Engineer: The target is a DUF6036 family nucleotidyltransferase from Roseivirga pacifica.

Target sequence: MNNLFNPDFIDFLTCFNRFGVKYILVGGYSVVLHGYPRTTGDMDLWTECSKENYGSIVRAFDCFDLPVFDMTEDNFLDTENLNVFRFGRPPVAIDLITKVTGLDFASAWNRKEVASFEGLSVNYLHLSDLKTTKLATGRPKDINDLQNLE

Starting minibinder: SEEIRKEIRKERKKIHLPVAAKFRKEMDKVKDKSKKAKDKVYLKFKKVLEKEIEKFRKSVTDPDKIDAIDRLGGLYISQFDPDAVSPDRDRNQ

The predicted pose of the binder on its target:
């Protein structure tokens, strides 16, 4: 599907891939990639919480010409107090997430799936990990997603 | 086109960085103050950025570039929105 991601998201992920950012697509886009076609808005990216990955993210933001502003190295690494960094507003909104309840990044990274869109590789959650996140949050939307991911 | 989107991001960054530098200096003066005081600084610089972007937009005639200016605006302006720019701690609740 050539139009799954809007072109701004493709440009953003191209920069992420170029600088070797360790990320896993989560949330609504990961549900769609696992075969439940529903509307989704924000692009949610779970990023490895490490000094090295923060450096890669800064370079990728520079590639995309987007300032990192309040997302400092100290803030990025402080998962006890901060774990979501939001950029933009719909229709172009990107969340960088540094902690996902119920999952470990290294393990999820080893299980991750990869999709290809016009030569762009996109990392996204393994189905079992996606179900884990939906069970952990348990909202009506999440339960609906679980029912359609079987 | 990809070339237009890239050009517009570069131009928005050129406009954004000086505004962000002034914003940081003023935010430092109120970093230990109330949320209301901080919100005033956010709103002041949101308006400054909006004014500079409008000047840039008026200098551009290509409709494809105007579309890119408008579509990408949320990514830059939201960094000065007091409800969307700050790292949101709600997920830690």
């Amino acid at each position: 599907m050539n139009n799954l991601f809007n072109p701004d998201f493709i440009d953003f992920l191209t920069c992420f891939n170029r600088f070797g950012v360790k990320y896993i697509l989560v949330g609504g886009y990961s549900v769609v990639l696992h075969g439940y076609p529903r509307t989704t808005g924000d692009m949610d990216l779970w990023t490895e919480c490490s000094k090295e990955n923060y450096g890669s993210i800064v370079r990728a933001f520079d590639c995309f010409d987007l300032p990192v502003f309040d997302m400092t190295e100290d803030n990025f690494l402080d998962t006890e107090n901060l774990n979501v960094f939001r950029f933009g507003r719909p229709p172009v909104a990107i969340d960088l997430i540094t902690k996902v309840t119920g999952l470990d990044f290294a393990s999820a990274w080893n299980r991750k799936e990869v999709a290809s869109f016009e030569g762009l590789s996109v990392n996204y959650l393994h189905l079992s990990d996606l179900k884990t996140t939906k069970l952990a949050t348990g909202r009506p939307k999440d339960i609906n997603d679980l029912q359609n991911l079987e | 086109s990809e070339e237009i989107r890239k050009e517009i991001r570069k131009e928005r960054k050129k406009i954004h960085l000086p505004v962000a530098a002034k914003f940081r200096k003023e935010m430092d003066k109120v970093k230990d103050k109330s949320k209301k005081a901080k919100d005033k600084v956010y709103l002041k610089f949101k308006k400054v950025l909006e004014k500079e972007i409008e000047k840039f937009r008026k200098s551009v005639t290509d409709p494809d570039k105007i579309d890119a200016i408008d579509r990408l605006g949320g990514l830059y302006i939201s960094q000065f929105d007091p409800d969307a720019v700050s790292p949101d701690r709600d997920r830690n609740q």

Every structure here is predicted, and every binding outcome is computed from those models rather than measured.

The first trial changes the binder's lysine 10, leucine 72 and tyrosine 76 to phenylalanine, and aspartate 88 to tyrosine. What happens?

Analyst: Predicted affinity is much lower. Position 76 loses its hydrogen bond to the target's Asp65 backbone and its packing on Leu66 and Pro67. Position 88 trades a salt bridge with target Arg86 for backbone bonds, and the binder shifts.

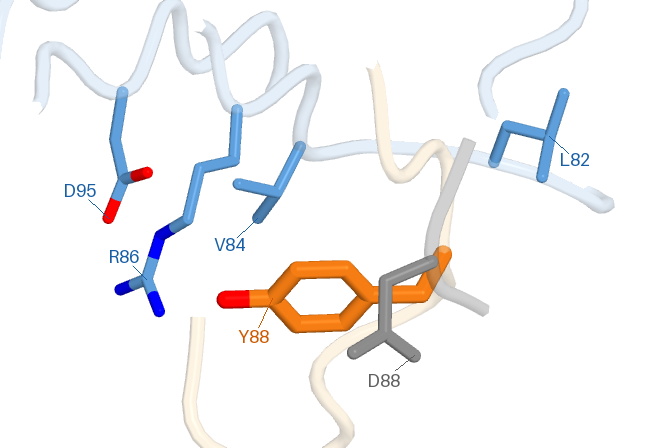
Aspartate 88 to tyrosine near target Val84 and Arg86, with the old side chain gray, the new orange and target residues blue. Each close-up shows one of several predicted models, with close polar atoms joined by dashes; the text follows the consensus of the predictions, so the two can differ.

Engineer: What about lysine 13 to phenylalanine and leucine 72 to tyrosine?

Analyst: That is predicted to weaken binding greatly, leaving no reliable placement. Phenylalanine cannot replace the salt bridges from Lys13 to the target's Asp62 and Asp65, though either mutation could be responsible.

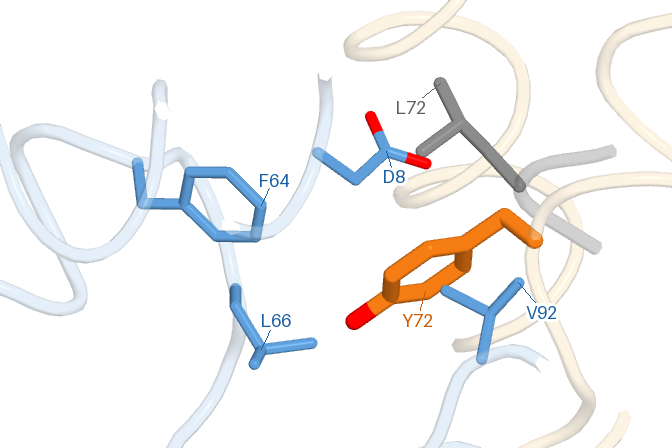
Leucine 72 to tyrosine, with target Asp8, Phe64 and Leu66.

Engineer: Arginine 9 and lysine 10 to glutamate, arginine 24 to methionine, and valine 85 to isoleucine?

Analyst: The predicted effect is strongly negative, with no dependable pose. Arg9 and Arg24 paired with target Asp11 and Asp70, and adding acids opposite this acidic surface probably brings repulsion.

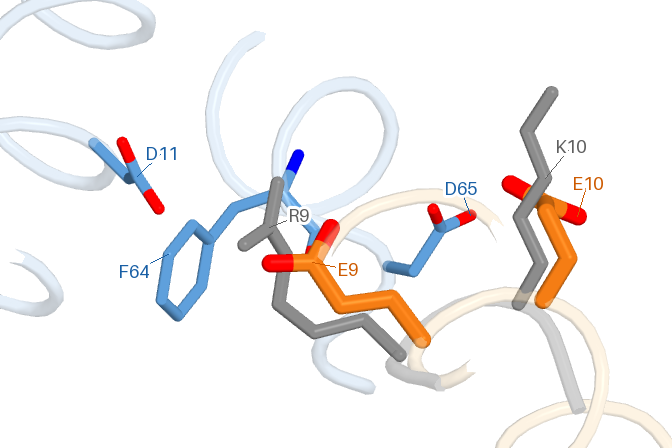
Arginine 9 and lysine 10 to glutamate, overlaid on the baseline pose near target Asp11 and Asp65.

Engineer: Glutamate 2 to glutamine, alanine 20 to methionine, glutamine 79 to leucine, and arginine 89 to alanine?

Analyst: This badly underperforms in silico, and its position is uncertain. The baseline's Gln79 bonds to the target's Pro67 backbone and its Arg89 rests on target Leu82, but no single loss can be blamed.

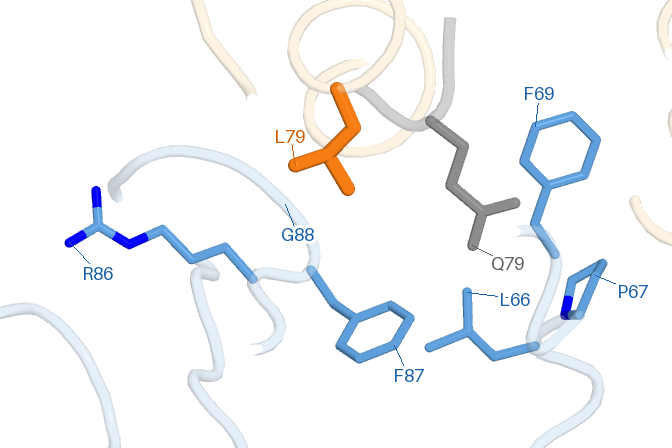
Glutamine 79 to leucine, overlaid on the baseline pose near target Pro67 and Phe69.

Engineer: Leucine 75 to tyrosine, serine 78 to phenylalanine, glutamine 79 to tryptophan, and asparagine 92 to glycine?

Analyst: The set is expected to reduce affinity. Leu75 nestled against the target's Phe64, Phe87 and Val92, whereas tyrosine lies on target Arg89. The binder shifts, perhaps to accommodate the larger rings.

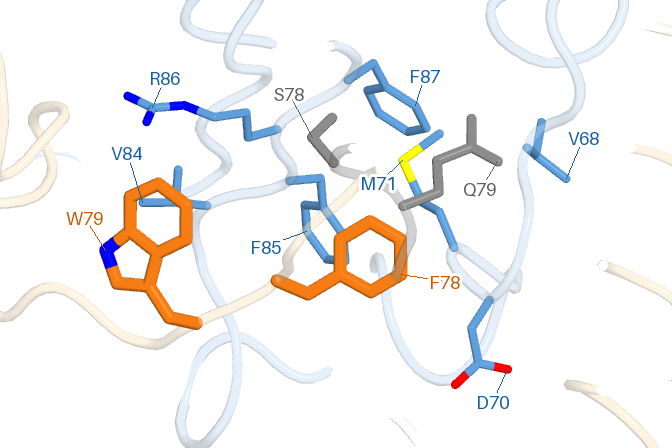
Serine 78 to phenylalanine and glutamine 79 to tryptophan, near target Asp70, Arg86 and Phe87.

Engineer: Arginine 9 to asparagine, phenylalanine 23 to isoleucine, and both leucine 75 and glutamine 79 to methionine?

Analyst: Predicted affinity falls sharply, and no convincing complex forms. The mutations remove Arg9's charge opposite target Asp11 and Phe23's ring against target Phe69, and either might matter.

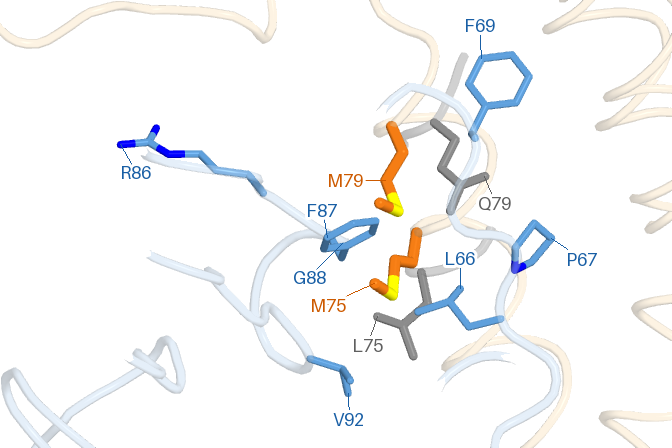
Leucine 75 and glutamine 79 to methionine, overlaid on the baseline pose near target Phe69, Phe87 and Val92.

Engineer: Arginine 5 to glutamate with glutamine 79 to asparagine?

Analyst: The pair is predicted to weaken binding severely, again without a trustworthy pose. Arg5 formed a salt bridge with target Asp11, which glutamate would likely repel.

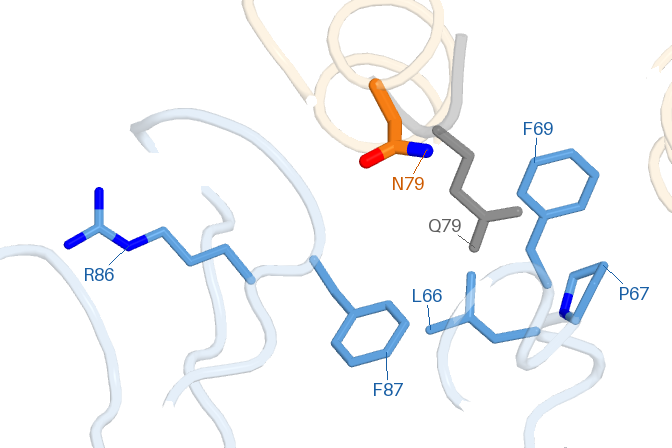
Glutamine 79 to asparagine, overlaid on the baseline pose near target Pro67 and Phe69.

Engineer: Serine 86 to alanine and arginine 89 to lysine?

Analyst: Predicted affinity is far lower. Lysine loses arginine's packing on target Leu82 and the binder moves, but the contacts hardly explain so large a drop.

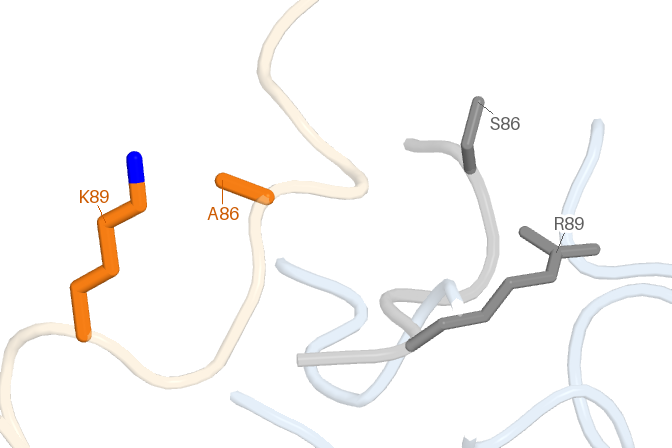
Serine 86 to alanine and arginine 89 to lysine, with no target residue close enough to draw.

Engineer: Lysine 13 to arginine, arginine 71 to methionine, tyrosine 76 to phenylalanine, and arginine 89 to glutamate?

Analyst: The predicted effect is heavily negative. The binder docks differently, position 71 loses its salt bridge to target Asp8, and Phe76 leaves target Asp65 for Phe69 and Phe87.

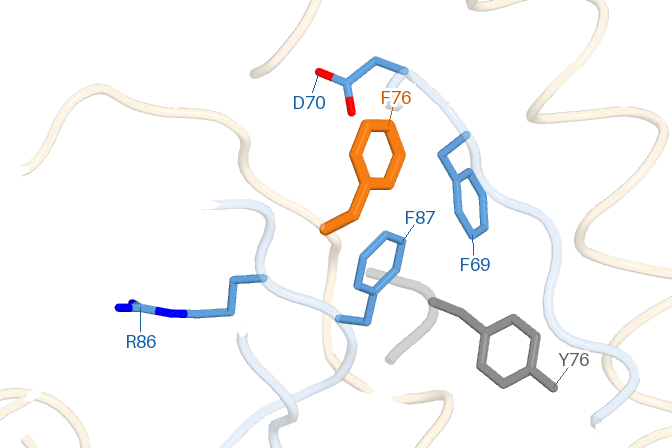
Tyrosine 76 to phenylalanine, with target Phe69 and Phe87.

Engineer: Leucine 72 to isoleucine and serine 78 to leucine?

Analyst: It underperforms in silico. Isoleucine still touches target Asp8, but Leu78 loses serine's hydrogen bond to the target's Gly88 backbone as the pose shifts. That spot may suit a small polar residue.

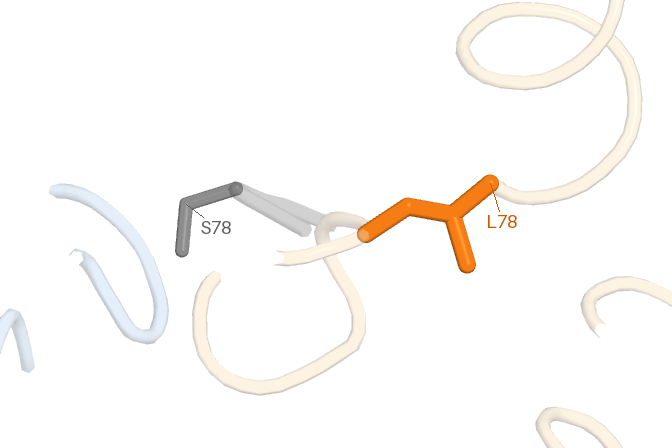
Serine 78 to leucine, with no target residue within drawing range.

Engineer: Tyrosine 76 to tryptophan and proline 87 to methionine?

Analyst: These are expected to reduce affinity greatly. Met87 gains contacts, and tryptophan keeps the bond to target Asp65, but it loses target Leu66 and Pro67 in a shifted pose. That bond alone seems insufficient.

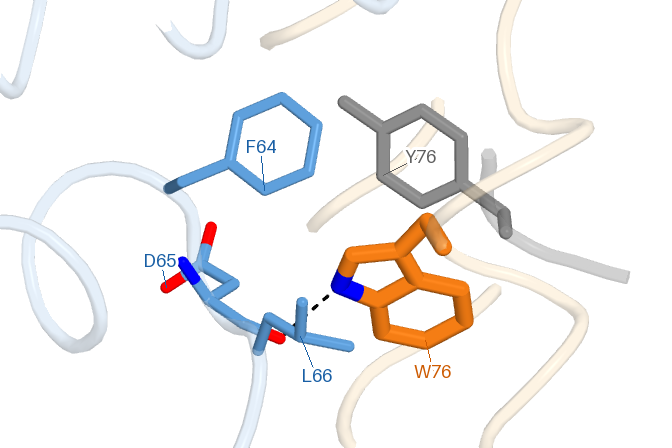
Tyrosine 76 to tryptophan, with target Phe64, Asp65 and Leu66.

Engineer: Glutamate 2 to aspartate, tyrosine 76 to glutamine, aspartate 81 to glutamate, and proline 87 to alanine?

Analyst: Predicted affinity is lower. Gln76 leaves the target's Asp65 to Pro67 stretch, Glu81 loses the salt bridge to target Arg89, and Asp2 still faces a like charge in target Asp11.

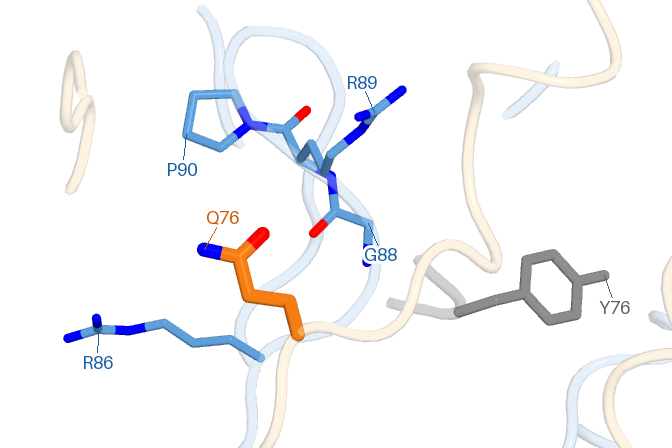
Tyrosine 76 to glutamine, with target Arg86, Gly88 and Arg89.

Engineer: Leucine 75 to tyrosine with arginine 89 to histidine?

Analyst: The predicted effect is negative. His89 leaves target Leu82, and as in the earlier trial with Tyr75, that ring lands on target Arg89 while binder Tyr76 loses its backbone bond. Tyrosine may fit leucine's hydrophobic site poorly.

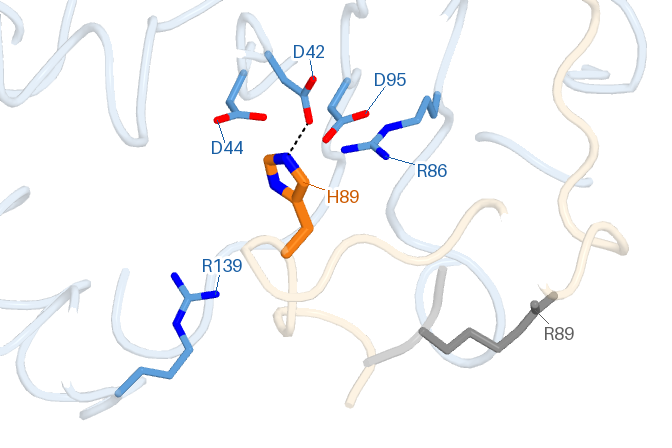
Arginine 89 to histidine, with target Asp44 and Arg139.

Engineer: Proline 87 to lysine and aspartate 88 to asparagine?

Analyst: This is predicted to strengthen binding, and it becomes the baseline. Lys87 packs on target Asn81 instead of Leu82, and Asn88 exchanges the salt bridge with target Arg86 for a backbone bond to Asn83. Binder Ser86 now pairs backbone to backbone with target Asn83 and Val84, so the loop may lie better along that strand.

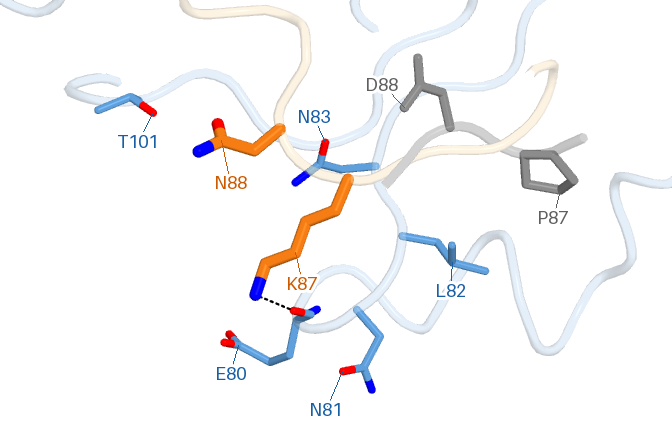
Proline 87 to lysine and aspartate 88 to asparagine, with target Asn81, Leu82 and Asn83.

Engineer: Glutamate 2 to arginine, histidine 16 to phenylalanine, glutamine 79 to leucine, and alanine 84 to serine?

Analyst: Predicted affinity is higher, and all four carry forward. Arg2 turns repulsion from target Asp11 into a salt bridge. Phe16 and Leu79 extend their packing from target Phe69 to Pro67, with Leu79 also reaching Phe87, while Ser84 keeps alanine's backbone bond to target Arg86. Leu79 also appeared in a much poorer design, so its context probably matters.

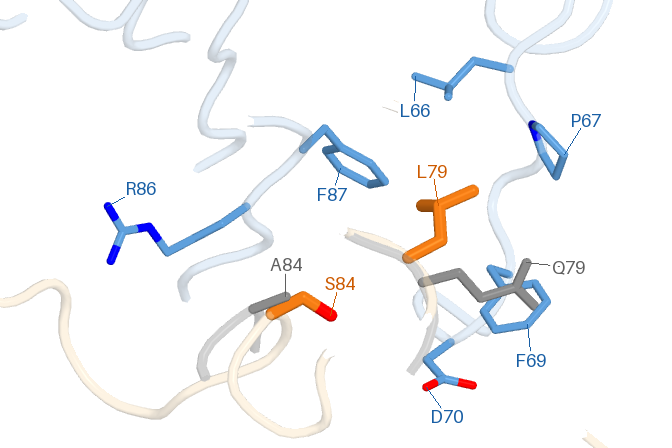
Glutamine 79 to leucine and alanine 84 to serine, with target Pro67, Phe69, Arg86 and Phe87.

Engineer: Arginine 12 to leucine and tyrosine 42 to lysine?

Analyst: The pair outperforms in silico and joins the baseline. Tyr42 had been only grazing target Arg89, whereas lysine forms a salt bridge with target Asp70. Position 12 makes no lasting contact either way, so that bridge is a plausible but unisolated cause.

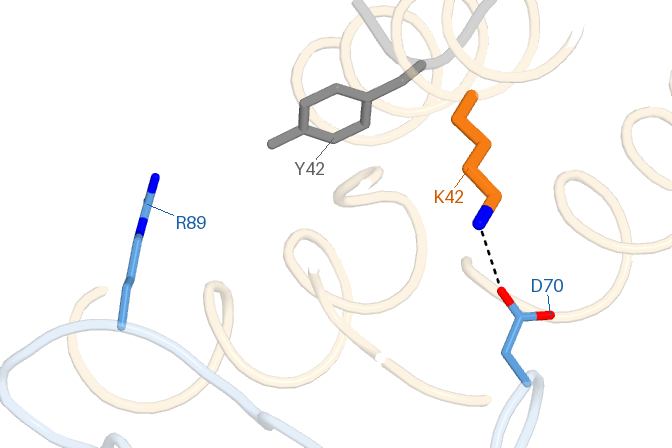
Tyrosine 42 to lysine, with target Asp70 and Arg89.

Engineer: Phenylalanine 16 to histidine and valine 85 to methionine?

Analyst: Predicted affinity is essentially unchanged, so the baseline stays. Histidine covers target Pro67 and Phe69 as phenylalanine did, suggesting either ring serves. Met85 swaps target Leu82 for Asn75 while keeping Asp70 and Phe85.

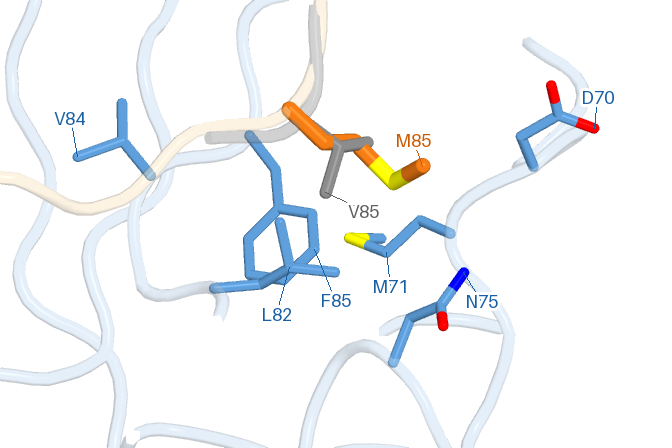
Valine 85 to methionine, with target Asp70, Asn75, Leu82 and Phe85.

Engineer: Which design is best overall, and what does this target want?

Analyst: The baseline completed by Leu12 and Lys42 is best, with a confidently modelled interface and far higher predicted affinity than the start.

Final sequence: SREIRKEIRKELKKIFLPVAAKFRKEMDKVKDKSKKAKDKVKLKFKKVLEKEIEKFRKSVTDPDKIDAIDRLGGLYISLFDPDSVSKNRDRNQ

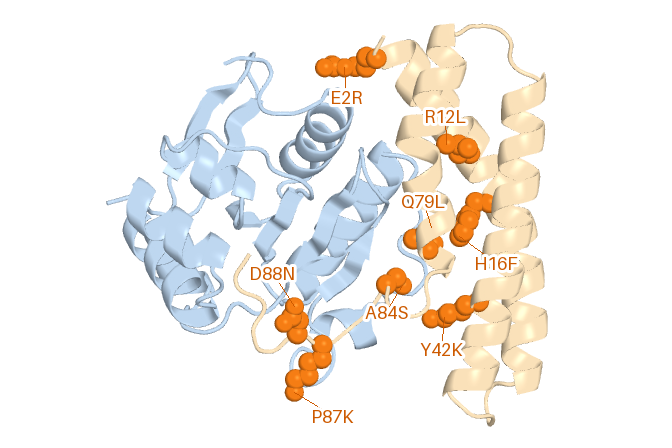
The final complex, with the target pale blue, the binder pale orange and mutated side chains as orange spheres.

The predictions favor basic residues at binder positions 2, 5, 9, 13, 42 and 71, facing the target's Asp8, Asp11, Asp62 and Asp70. For the target's hydrophobic patch of Phe64, Leu66, Pro67, Phe69 and Phe87, they favor leucine at binder positions 75 and 79, rings at 16, 23 and 80, and Tyr76, which both packs and hydrogen-bonds. Binder Ser78 suits the target's Gly88 backbone, and the binder's loop from 84 to 88 does well pairing with the backbone around target Asn83 to Arg86.

They disfavor acids facing the target's aspartates, bulky residues at binder positions 75 and 78, and replacing binder Leu72, Tyr76 or Arg89. Because mutations always came in groups, each preference remains an inference.